User: The target is a phosphoesterase from an Anaerolineae bacterium.

Target sequence: MAEEVAMLFGVVSDTHGYFQPGLRKLFKGVDHILHAGDIDSQSVMAALEEIAPVTAVHGNVDRGLLAARYPAWLDMEVEGHRLLLVHRGGRVLQAEPTLAAILRRICPDIVVYGHTHRAQAGWEGSIYSFNPGLGGRPRLGIRPSAGLLVVEPGRVEGTIHML

Starting nanobody, numbered sequentially along the chain: QVQLVESGGGLVQAGGSLRLSCAASGRTDRIKAMGWFRQAPGKERDIVAAIYIYIPATYYADSVKGRFTISRDNAKNTVYLQMNSLKPEDTAVYYCNALLLASPNSEDYDSWGQGTQVTVSS

Backbone model:
């Protein structure tokens, strides 16, 4: 039996300056953390990086150094898959023109996004779409969540976890 | 503390090539990404390219994609920017930057080199 090396991501978004303490347990043992934007404070980044290295994009509320230091979107090759990390994601045909152009050029297999505060995981055509939900303080009608994303050759699997 | 030393700038004719180097020293264990920014006269400092250490990712600004390549020599803590098919628009001071792992003391957010001039003539 051949064992493939898998990349295990912790995935969080829209923390809005609040570090959910449950993330320490959920992300224990992840290889890397992806933050899909709306970070709002360095203290959140510091707390996450006590767990694992973080790659992030900036979101709508990220200002100053956060917006200057993190790109608006980032693509990468992970275990044979093209992953796009972006704050405002979703369906290609419903994307704003700028985002739609990025999606067409990159042709990703995986889109990790945030912004909507609504957790979502699943295939949209040939693209695995993953939004970890609202990673910060609870809001009316929205329970905080984060995700785990396993990426290995020929397989992408994400799970959403309530905090 | 992380110190960055750039080299490789200069004057080159349009269509030519240059290779920039950036050597990191000090607390290089704290670096999570390295890259290049550039600033043309009268303009803001803009990202050019970045390479990430803990994940196999690179970033390129649209204006340089296909012409510039960023690479890293892990053993020497050195990042290179290979710049091909240079245009007068690429004329700028190029700054190396290292993004650091976040810390509760947050004063060491990133580090910058002093910059190296690239001038592309017609």
């Amino acid at each position: 039996m051949a064992e493939e090396v898998a990349m295990l991501f912790g995935v969080v978004s829209d923390t809005h300056g609040y570090f959910q303490p449950g993330l320490r347990k959920l992300f224990k043992g992840v290889d890397h953390i992806l933050h899909a934007g709306d970070i709002d404070s360095q203290s959140v980044m510091a707390a996450l990086e006590e767990i694992a290295p973080v790659t992030a994009v900036h979101g709508n509320v990220d200002r100053g150094l956060l917006a200057a230091r993190y790109p608006a979107w980032l693509d990468m090759e992970v275990e044979g898959h093209r992953l796009l990390l972006v704050h405002r994601g979703g369906r290609v045909l419903q994307a704003e023109p700028t985002l739609a152009a990025i999606l067409r050029r990159i042709c990703p297999d995986i889109v990790v996004y945030g912004h909507t505060h609504r957790a979502q995981a699943g295939w949209e055509g040939s693209i695995y779409s993953f939004n970890p939900g609202l990673g910060g303080r609870p809001r009316l009608g929205i329970r905080p969540s984060a995700g785990l994303l396993v990426v290995e050759p020929g397989r992408v699997e994400g799970t959403i976890h309530m905090l | 503390q992380v110190q960055l030393v750039e080299s490789g700038g200069g004057l080159v004719q349009a269509g030519g090539s240059l290779r920039l180097s950036c050597a990191a020293s000090g607390r290089t264990d704290r670096i999570k990404a390295m890259g290049w920014f550039r600033q043309a006269p009268g303009k803001e400092r803009d990202i050019v390219a970045a390479i990430y250490i803990y994940i196999p990712a690179t970033y390129y600004a649209d204006s340089v994609k296909g012409r510039f390549t960023i690479s890293r020599d892990n053993a020497k803590n050195t990042v290179y920017l290979q710049m091909n098919s240079l245009k007068p628009e690429d004329t700028a001071v190029y700054y190396c930057n290292a993004l650091l792992l976040a810390s509760p003391n947050s004063e060491d957010y990133d580090s910058w080199g002093q910059g190296t001039q690239v001038t592309v003539s017609s």

Everything said here about structures and binding comes from computational prediction, not measurement.

What happens with the binder mutations Y54→R and Y59→H in CDR2, plus D110→N in CDR3?

Model: Predicted affinity is much lower, and the variant has no reliable placement on the target. In the starting design, Y54 rests on target P53, Y59 lies against target P71 and L74, and D110 forms a salt bridge with target R69. Losing either the tyrosine packing or the negative charge could be responsible. The starting design remains the parent.

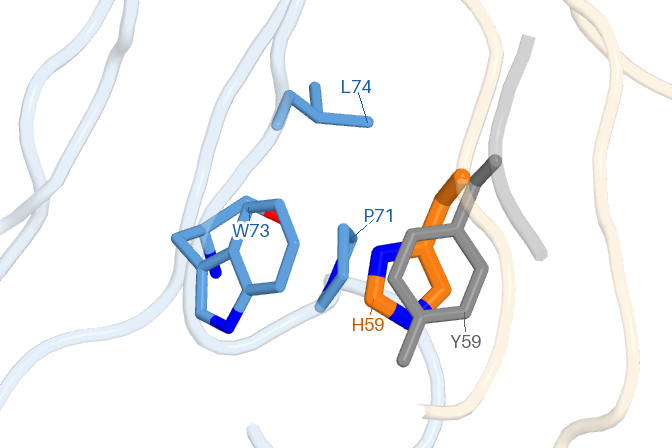
Binder Y59→H beside target P71, W73 and L74, with the old side chain gray, the new one orange and target residues blue. Throughout, dashed lines are the polar contacts of just the one model drawn; the discussion ignores those that don't recur across predictions.

User: What about larger aromatics, with Y54→W, A57→F and Y109→W?

Model: This is a far poorer predicted binder. The parent's Y54 meets target P53, A57 meets target M76, and Y109 in CDR3 lies against target Q42, L65 and R69. No dependable complex emerges with the bigger rings, so at least one may not fit.

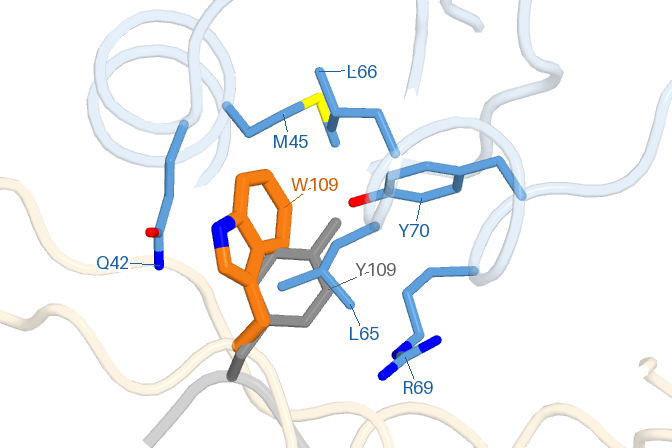
Binder Y109→W among target Q42, L65, R69 and Y70.

User: And I55→V in CDR2, with L101→V and S103→Y in CDR3?

Model: These are predicted to destabilize the complex greatly, leaving its geometry uncertain. In the parent, I55 nestles against target F9, H32 and M76, L101 touches target E49, and S103 grazes target A46. The valines may fall short of their partners, or the tyrosine may crowd the target helix.

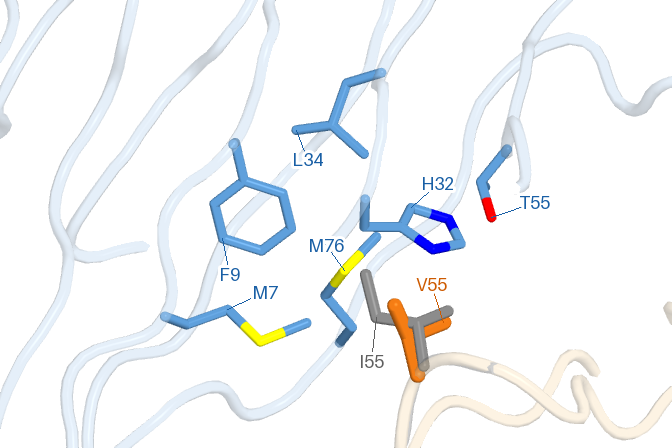
Binder I55→V, overlaid on the parent's pose, near target F9, H32 and M76.

User: What does I55→N do alone?

Model: It sharply lowers predicted affinity. Isoleucine's contacts with target F9, H32 and M76 give way to a complex that cannot be modelled reliably. Asparagine is similar in size but polar, which suggests that this largely nonpolar patch needs a hydrophobic partner.

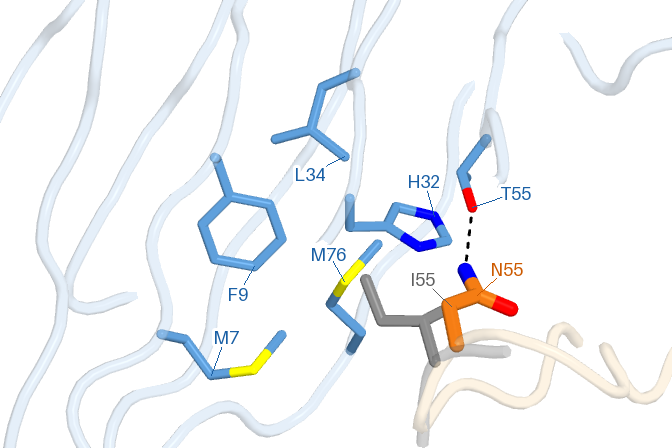
Binder I55→N facing target F9, H32, T55 and M76.

User: How does A102→L in CDR3 fare?

Model: Predicted affinity is far lower. The parent's A102 sits against target M45 and A46, and its backbone hydrogen-bonds to target E49. With leucine, no convincing arrangement appears. The loop probably runs too close to this helix to accommodate the larger side chain.

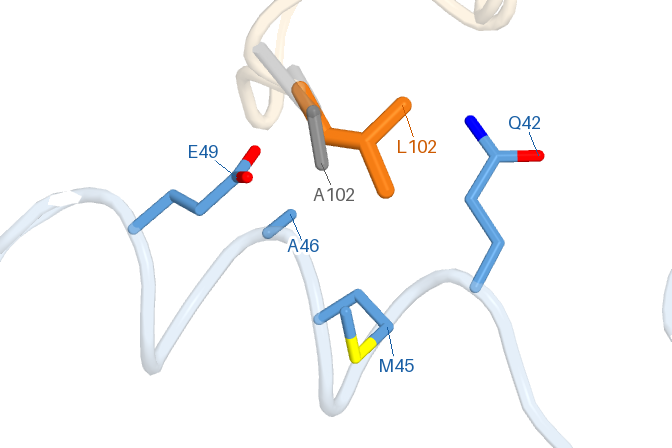
Binder A102→L beside target M45, A46 and E49.

User: What if the binder takes Y52→H and Y54→H in CDR2?

Model: It becomes a much poorer predicted binder, with no settled position. In the parent, Y52 leans on target L74 and Y54 on target P53. Histidine keeps a ring but is smaller and more polar, so it may cover these nonpolar side chains less well.

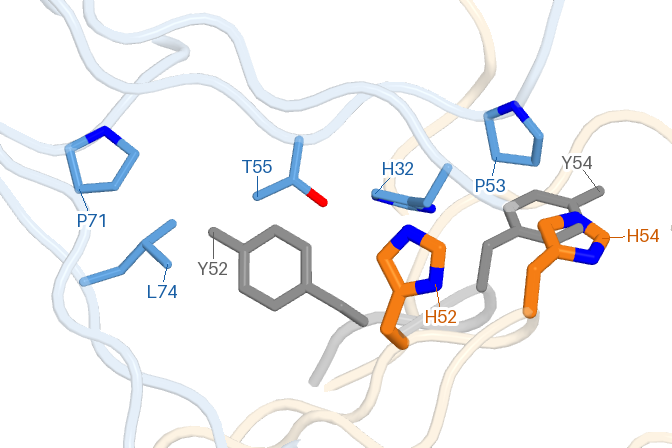
Binder Y52→H and Y54→H near target P53, T55 and L74.

User: What comes of A102→N with Y109→L?

Model: The pair is predicted to destabilize the complex severely, and the new contacts are uncertain. Asparagine adds bulk where binder A102 meets target M45 and A46, while leucine removes the ring lying against target Q42, L65 and R69. Either change could be costly.

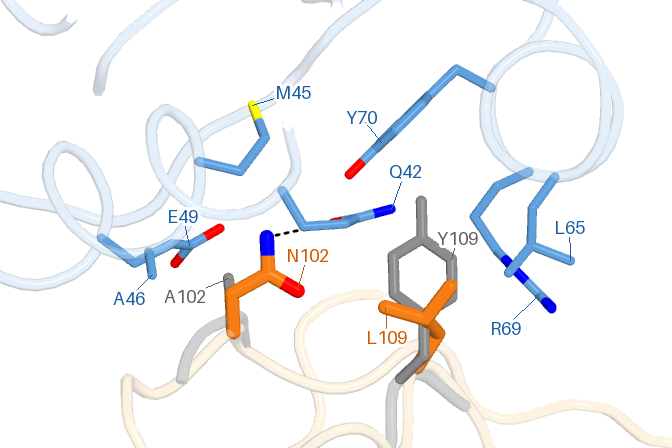
Binder A102→N and Y109→L with target Q42, M45, A46, L65 and R69.

User: And S103→T by itself?

Model: Predicted affinity is higher, and this variant becomes the parent. Threonine only brushes target A46, as serine does, so the local contacts do not explain the gain. Elsewhere, binder I55 picks up contact with target T55. The branched threonine might restrict CDR3 and subtly change how the binder sits.

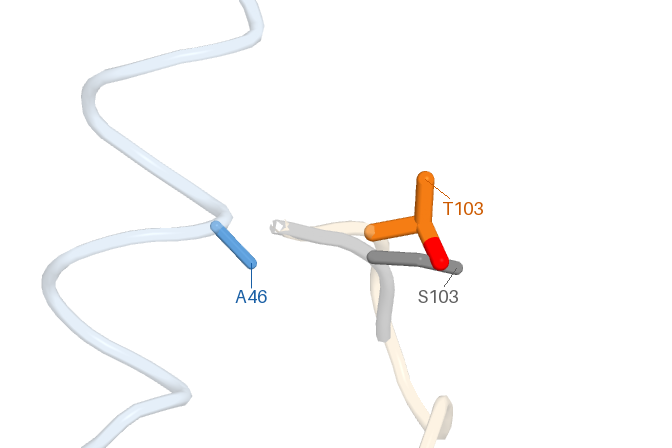
Binder S103→T next to target A46.

User: On that parent, what about A33→R in CDR1, with L101→M and D110→E?

Model: The result is a far better predicted binder, and all three mutations carry forward. Binder A33 has no steady contact, whereas arginine reaches the backbone of target R69 and hydrogen-bonds to it. M101 touches target E49 and P53, just as leucine does in the parent. E110 keeps the salt bridge to target R69, though without aspartate's packing against it.

Binder Y52 and P104 also gain contact with target T55 and E50, respectively, while binder K32 and L99 lose interactions with target Y70, and binder Y109 leaves target L65. The arginine's new bond is a plausible source of the gain, but no mutation is isolated here.

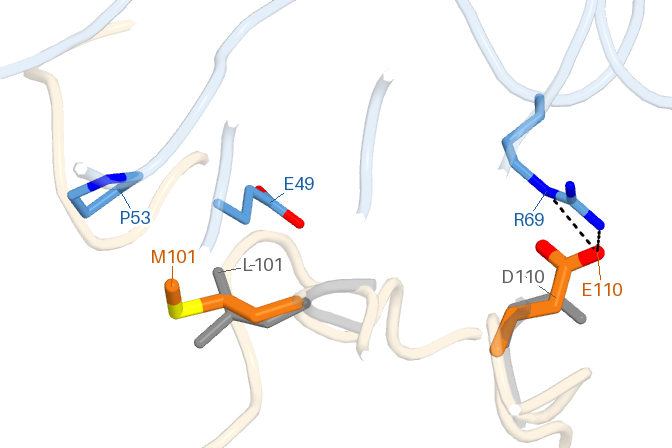
Binder L101→M and D110→E with target E49, P53 and R69.

User: What follows from K32→H in CDR1 and P56→R in CDR2?

Model: They are predicted to stabilize the complex, and both join the parent. Binder K32 has a salt bridge to target E49 and a hydrogen bond to the backbone of target V54. Histidine instead hydrogen-bonds to E49 and fits against target E49, P53 and V54. Binder P56 only skims target M76 and E77, but R56 forms a backbone-to-backbone hydrogen bond with E77. Proline lacks a backbone NH, so removing it may matter more than adding a charge.

The framework also engages, with F37 meeting target R69 and the I47 backbone bonding to that of target A68. Some contacts go, including the salt bridge from binder D62 to target R105. Neither mutation can take sole credit.

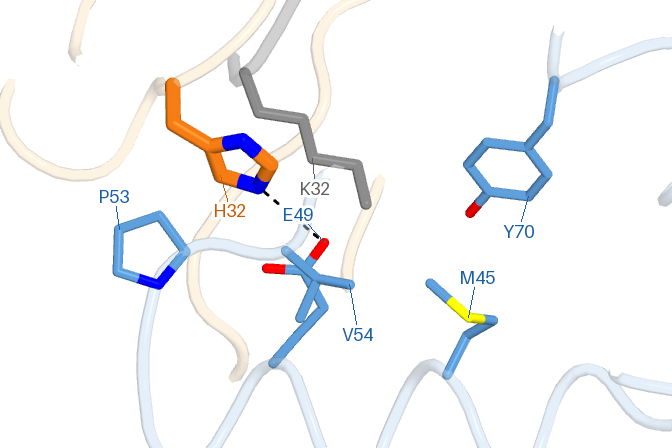
Binder K32→H among target E49, P53 and V54.

User: How about T58→R in CDR2, together with M101→L and A102→L?

Model: Predicted affinity is much lower than the parent's. Binder position 58 hardly reaches target L74 with either side chain. M101 touches target A52 and P53, but leucine keeps only A52. L102 retains the backbone bond to target E49 while its packing moves from target E50 to A46, and binder E107 loses its own contact with A46. Crowding against the helix would fit the earlier result for A102→L alone.

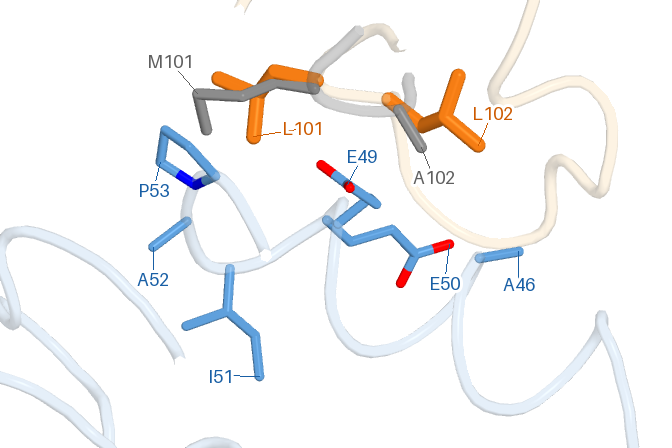
Binder A102→L and M101→L along target A46, E49, E50, A52 and P53.

User: What do T58→Q and the CDR3 mutations L99→Q and L100→K change?

Model: Predicted affinity is essentially unchanged, so the parent is kept. Before and after, these positions make only glancing contact with target L74, Y70 and E49, respectively. They seem peripheral enough to accept polar side chains without gain or loss.

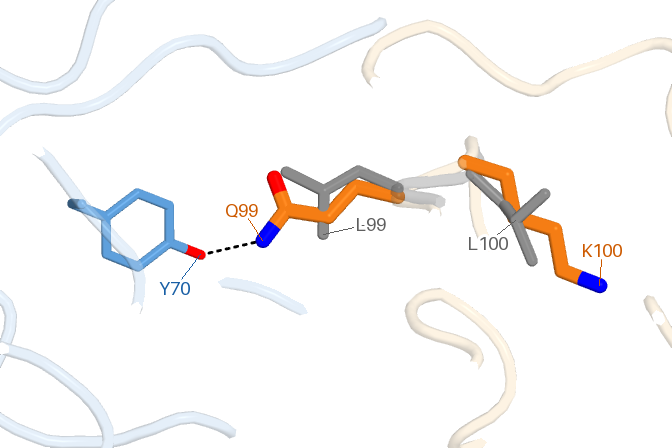
Binder L99→Q and L100→K near target Y70.

User: And the binder mutations H32→N, Y52→F and T58→I?

Model: They make a much poorer predicted binder. N32 hydrogen-bonds to target E49 and the V54 backbone, but loses the histidine ring's packing on target E49, P53 and V54. F52 keeps tyrosine's contacts with target T55 and L74, and I58 stays marginal. Farther away, binder I47 loses its backbone bond to target A68, and binder I55 trades target T55 and M76 for F9. The missing ring at 32 is a reasonable suspect, though not a proven one.

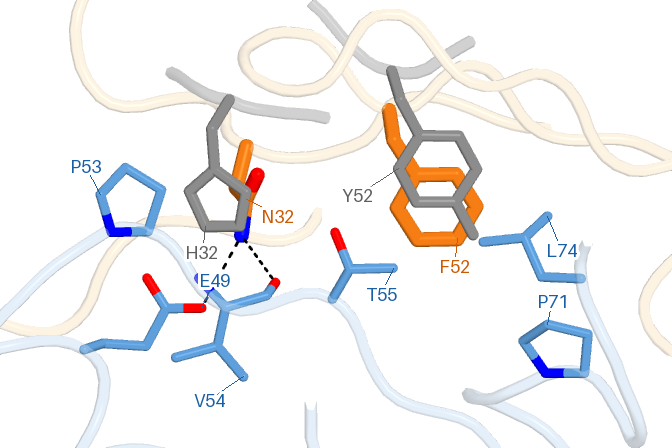
Binder H32→N and Y52→F with target E49, P53, V54, T55 and L74.

User: What is the effect of A57→M in CDR2 with P104→T in CDR3?

Model: A large destabilization of the complex is predicted. Binder A57 touches target L74 and M76, whereas methionine keeps only M76. Position 104 stays at the fringe of target E50. Binder R33 and I47 lose their hydrogen bonds to the target backbone at R69 and A68, suggesting that extra bulk at 57 may lever the binder out of place.

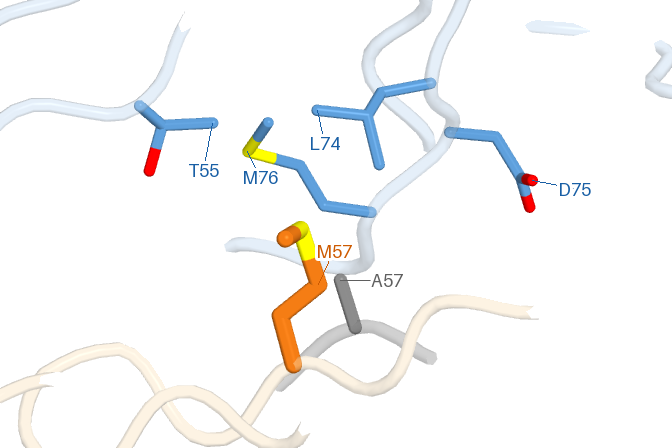
Binder A57→M beside target L74, D75 and M76.

User: What about R33→G, Y52→L and L100→I?

Model: Predicted affinity falls steeply, and no trustworthy binding mode remains. Glycine cannot replace arginine's reach to the backbone of target R69, and leucine removes the ring resting on target T55 and L74. Those losses seem likelier causes than the change at binder L100, which scarcely meets target E49.

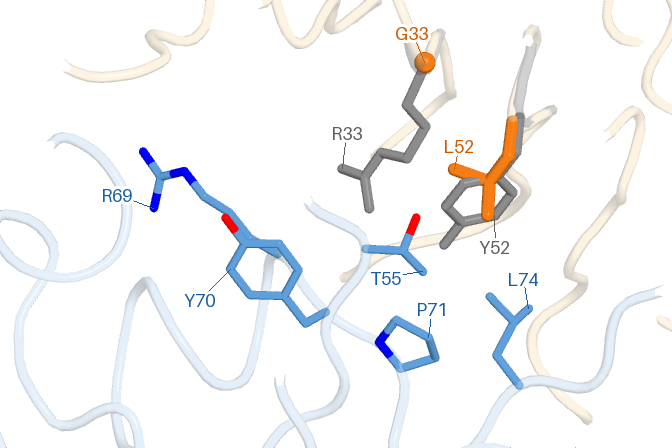
Binder Y52→L and R33→G, overlaid on the parent's pose, near target T55, R69 and L74.

User: How does M101→L do when paired with A102→V?

Model: This variant is a far poorer predicted binder, and it shifts on the target. L101 keeps target P53 but loses A52. V102 still touches target E49 and E50, yet alanine's backbone bond to E49 is gone, as is the hydrogen bond from binder N105 to target E50. Valine branches close to the backbone and may push the loop off the helix.

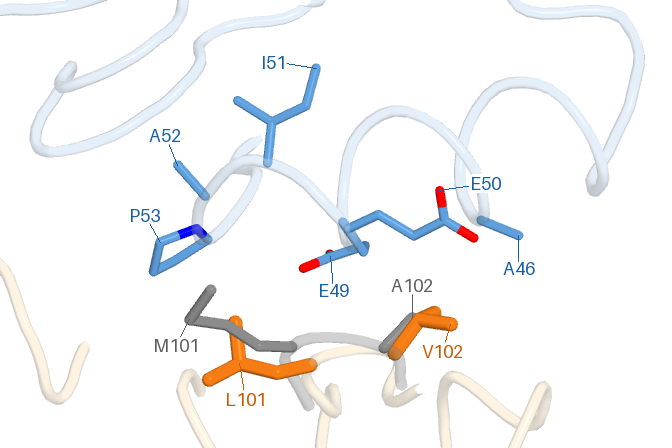
Binder A102→V and M101→L beside target E49, E50, A52 and P53.

User: And M101→L with A102→L, leaving T58 alone?

Model: Predicted affinity is again much lower. The parent's M101 and A102 cover target E49, E50, A52 and P53, while the variant cannot be placed with any certainty. The pair is therefore damaging without T58→R. Since earlier parents accommodate L101, bulk at 102 is the likelier problem.

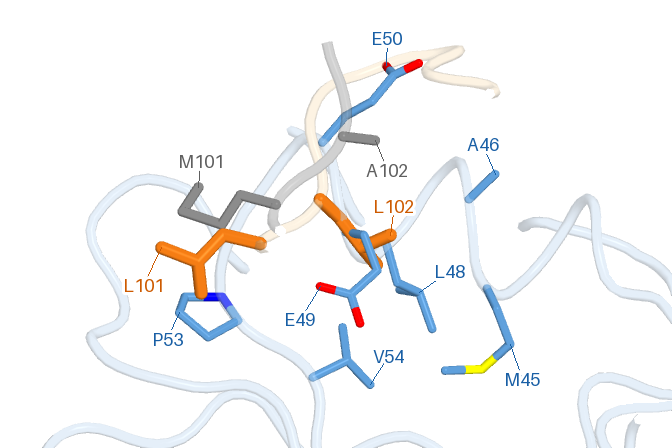
Binder A102→L and M101→L, overlaid on the parent's pose, near target A46, E49, E50 and P53.

User: What happens with Y52→W and P104→L?

Model: They are predicted to destabilize the complex, so the parent stays. Binder Y52 lies against target T55 and L74, whereas tryptophan hydrogen-bonds to T55 and touches target M76. L104 meets target S43 and A46 in place of proline's faint contact with E50. The binder adopts a different orientation, so these contacts appear to come at the expense of the parent's fit.

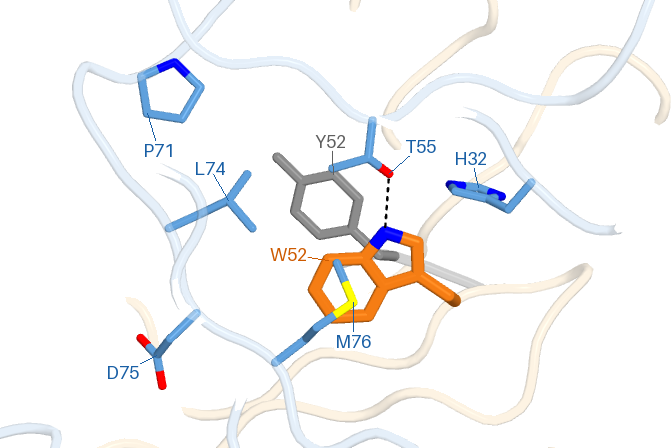
Binder Y52→W among target T55, L74 and M76.

User: Which design is best overall?

Model: It is the one carrying K32→H, A33→R, P56→R, L101→M, S103→T and D110→E, whose predicted affinity is far higher than the starting design's.

Final sequence: QVQLVESGGGLVQAGGSLRLSCAASGRTDRIHRMGWFRQAPGKERDIVAAIYIYIRATYYADSVKGRFTISRDNAKNTVYLQMNSLKPEDTAVYYCNALLMATPNSEDYESWGQGTQVTVSS

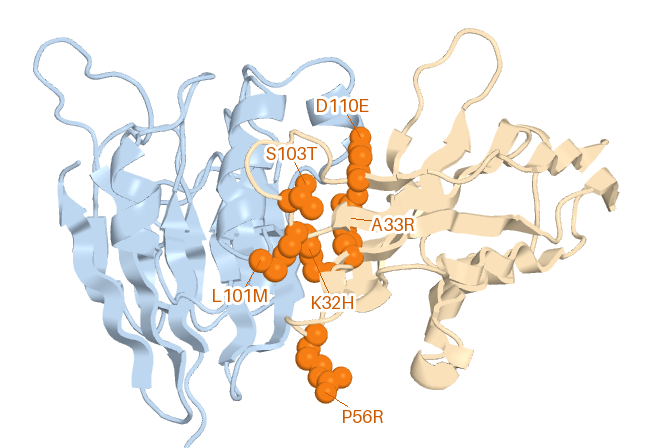
The whole final complex, with the target pale blue, the binder pale orange and side chains that differ from the start as orange spheres.

User: What does this target want from a binder?

Model: The predictions favor a hydrophobic CDR2 face over the target's strands and nearby prolines. Binder I55 meets target H32, T55 and M76, a small A57 fits against target L74 and M76, and tyrosines at 52, 54 and 59 cover target P53, T55, P71 and L74. Alongside, binder R56 offers a backbone hydrogen bond to target E77.

Around target E49 and P53, they favor a ring that can hydrogen-bond at binder position 32, a flexible hydrophobic methionine at 101, and alanine at 102, small enough to let the backbones meet. Threonine is preferred to serine at 103. At target R69, they favor a long hydrogen-bond donor at binder 33 and an acid at 110, with framework F37 and W112 packed against it. Many of these preferences are inferred from combined mutations.

The clearest things to avoid, for predicted affinity, are a polar residue at binder 55 and extra bulk at 102. Enlarging 57 or replacing the interface tyrosines also looks risky, while 58, 99 and 100 appear to tolerate some polar substitutions.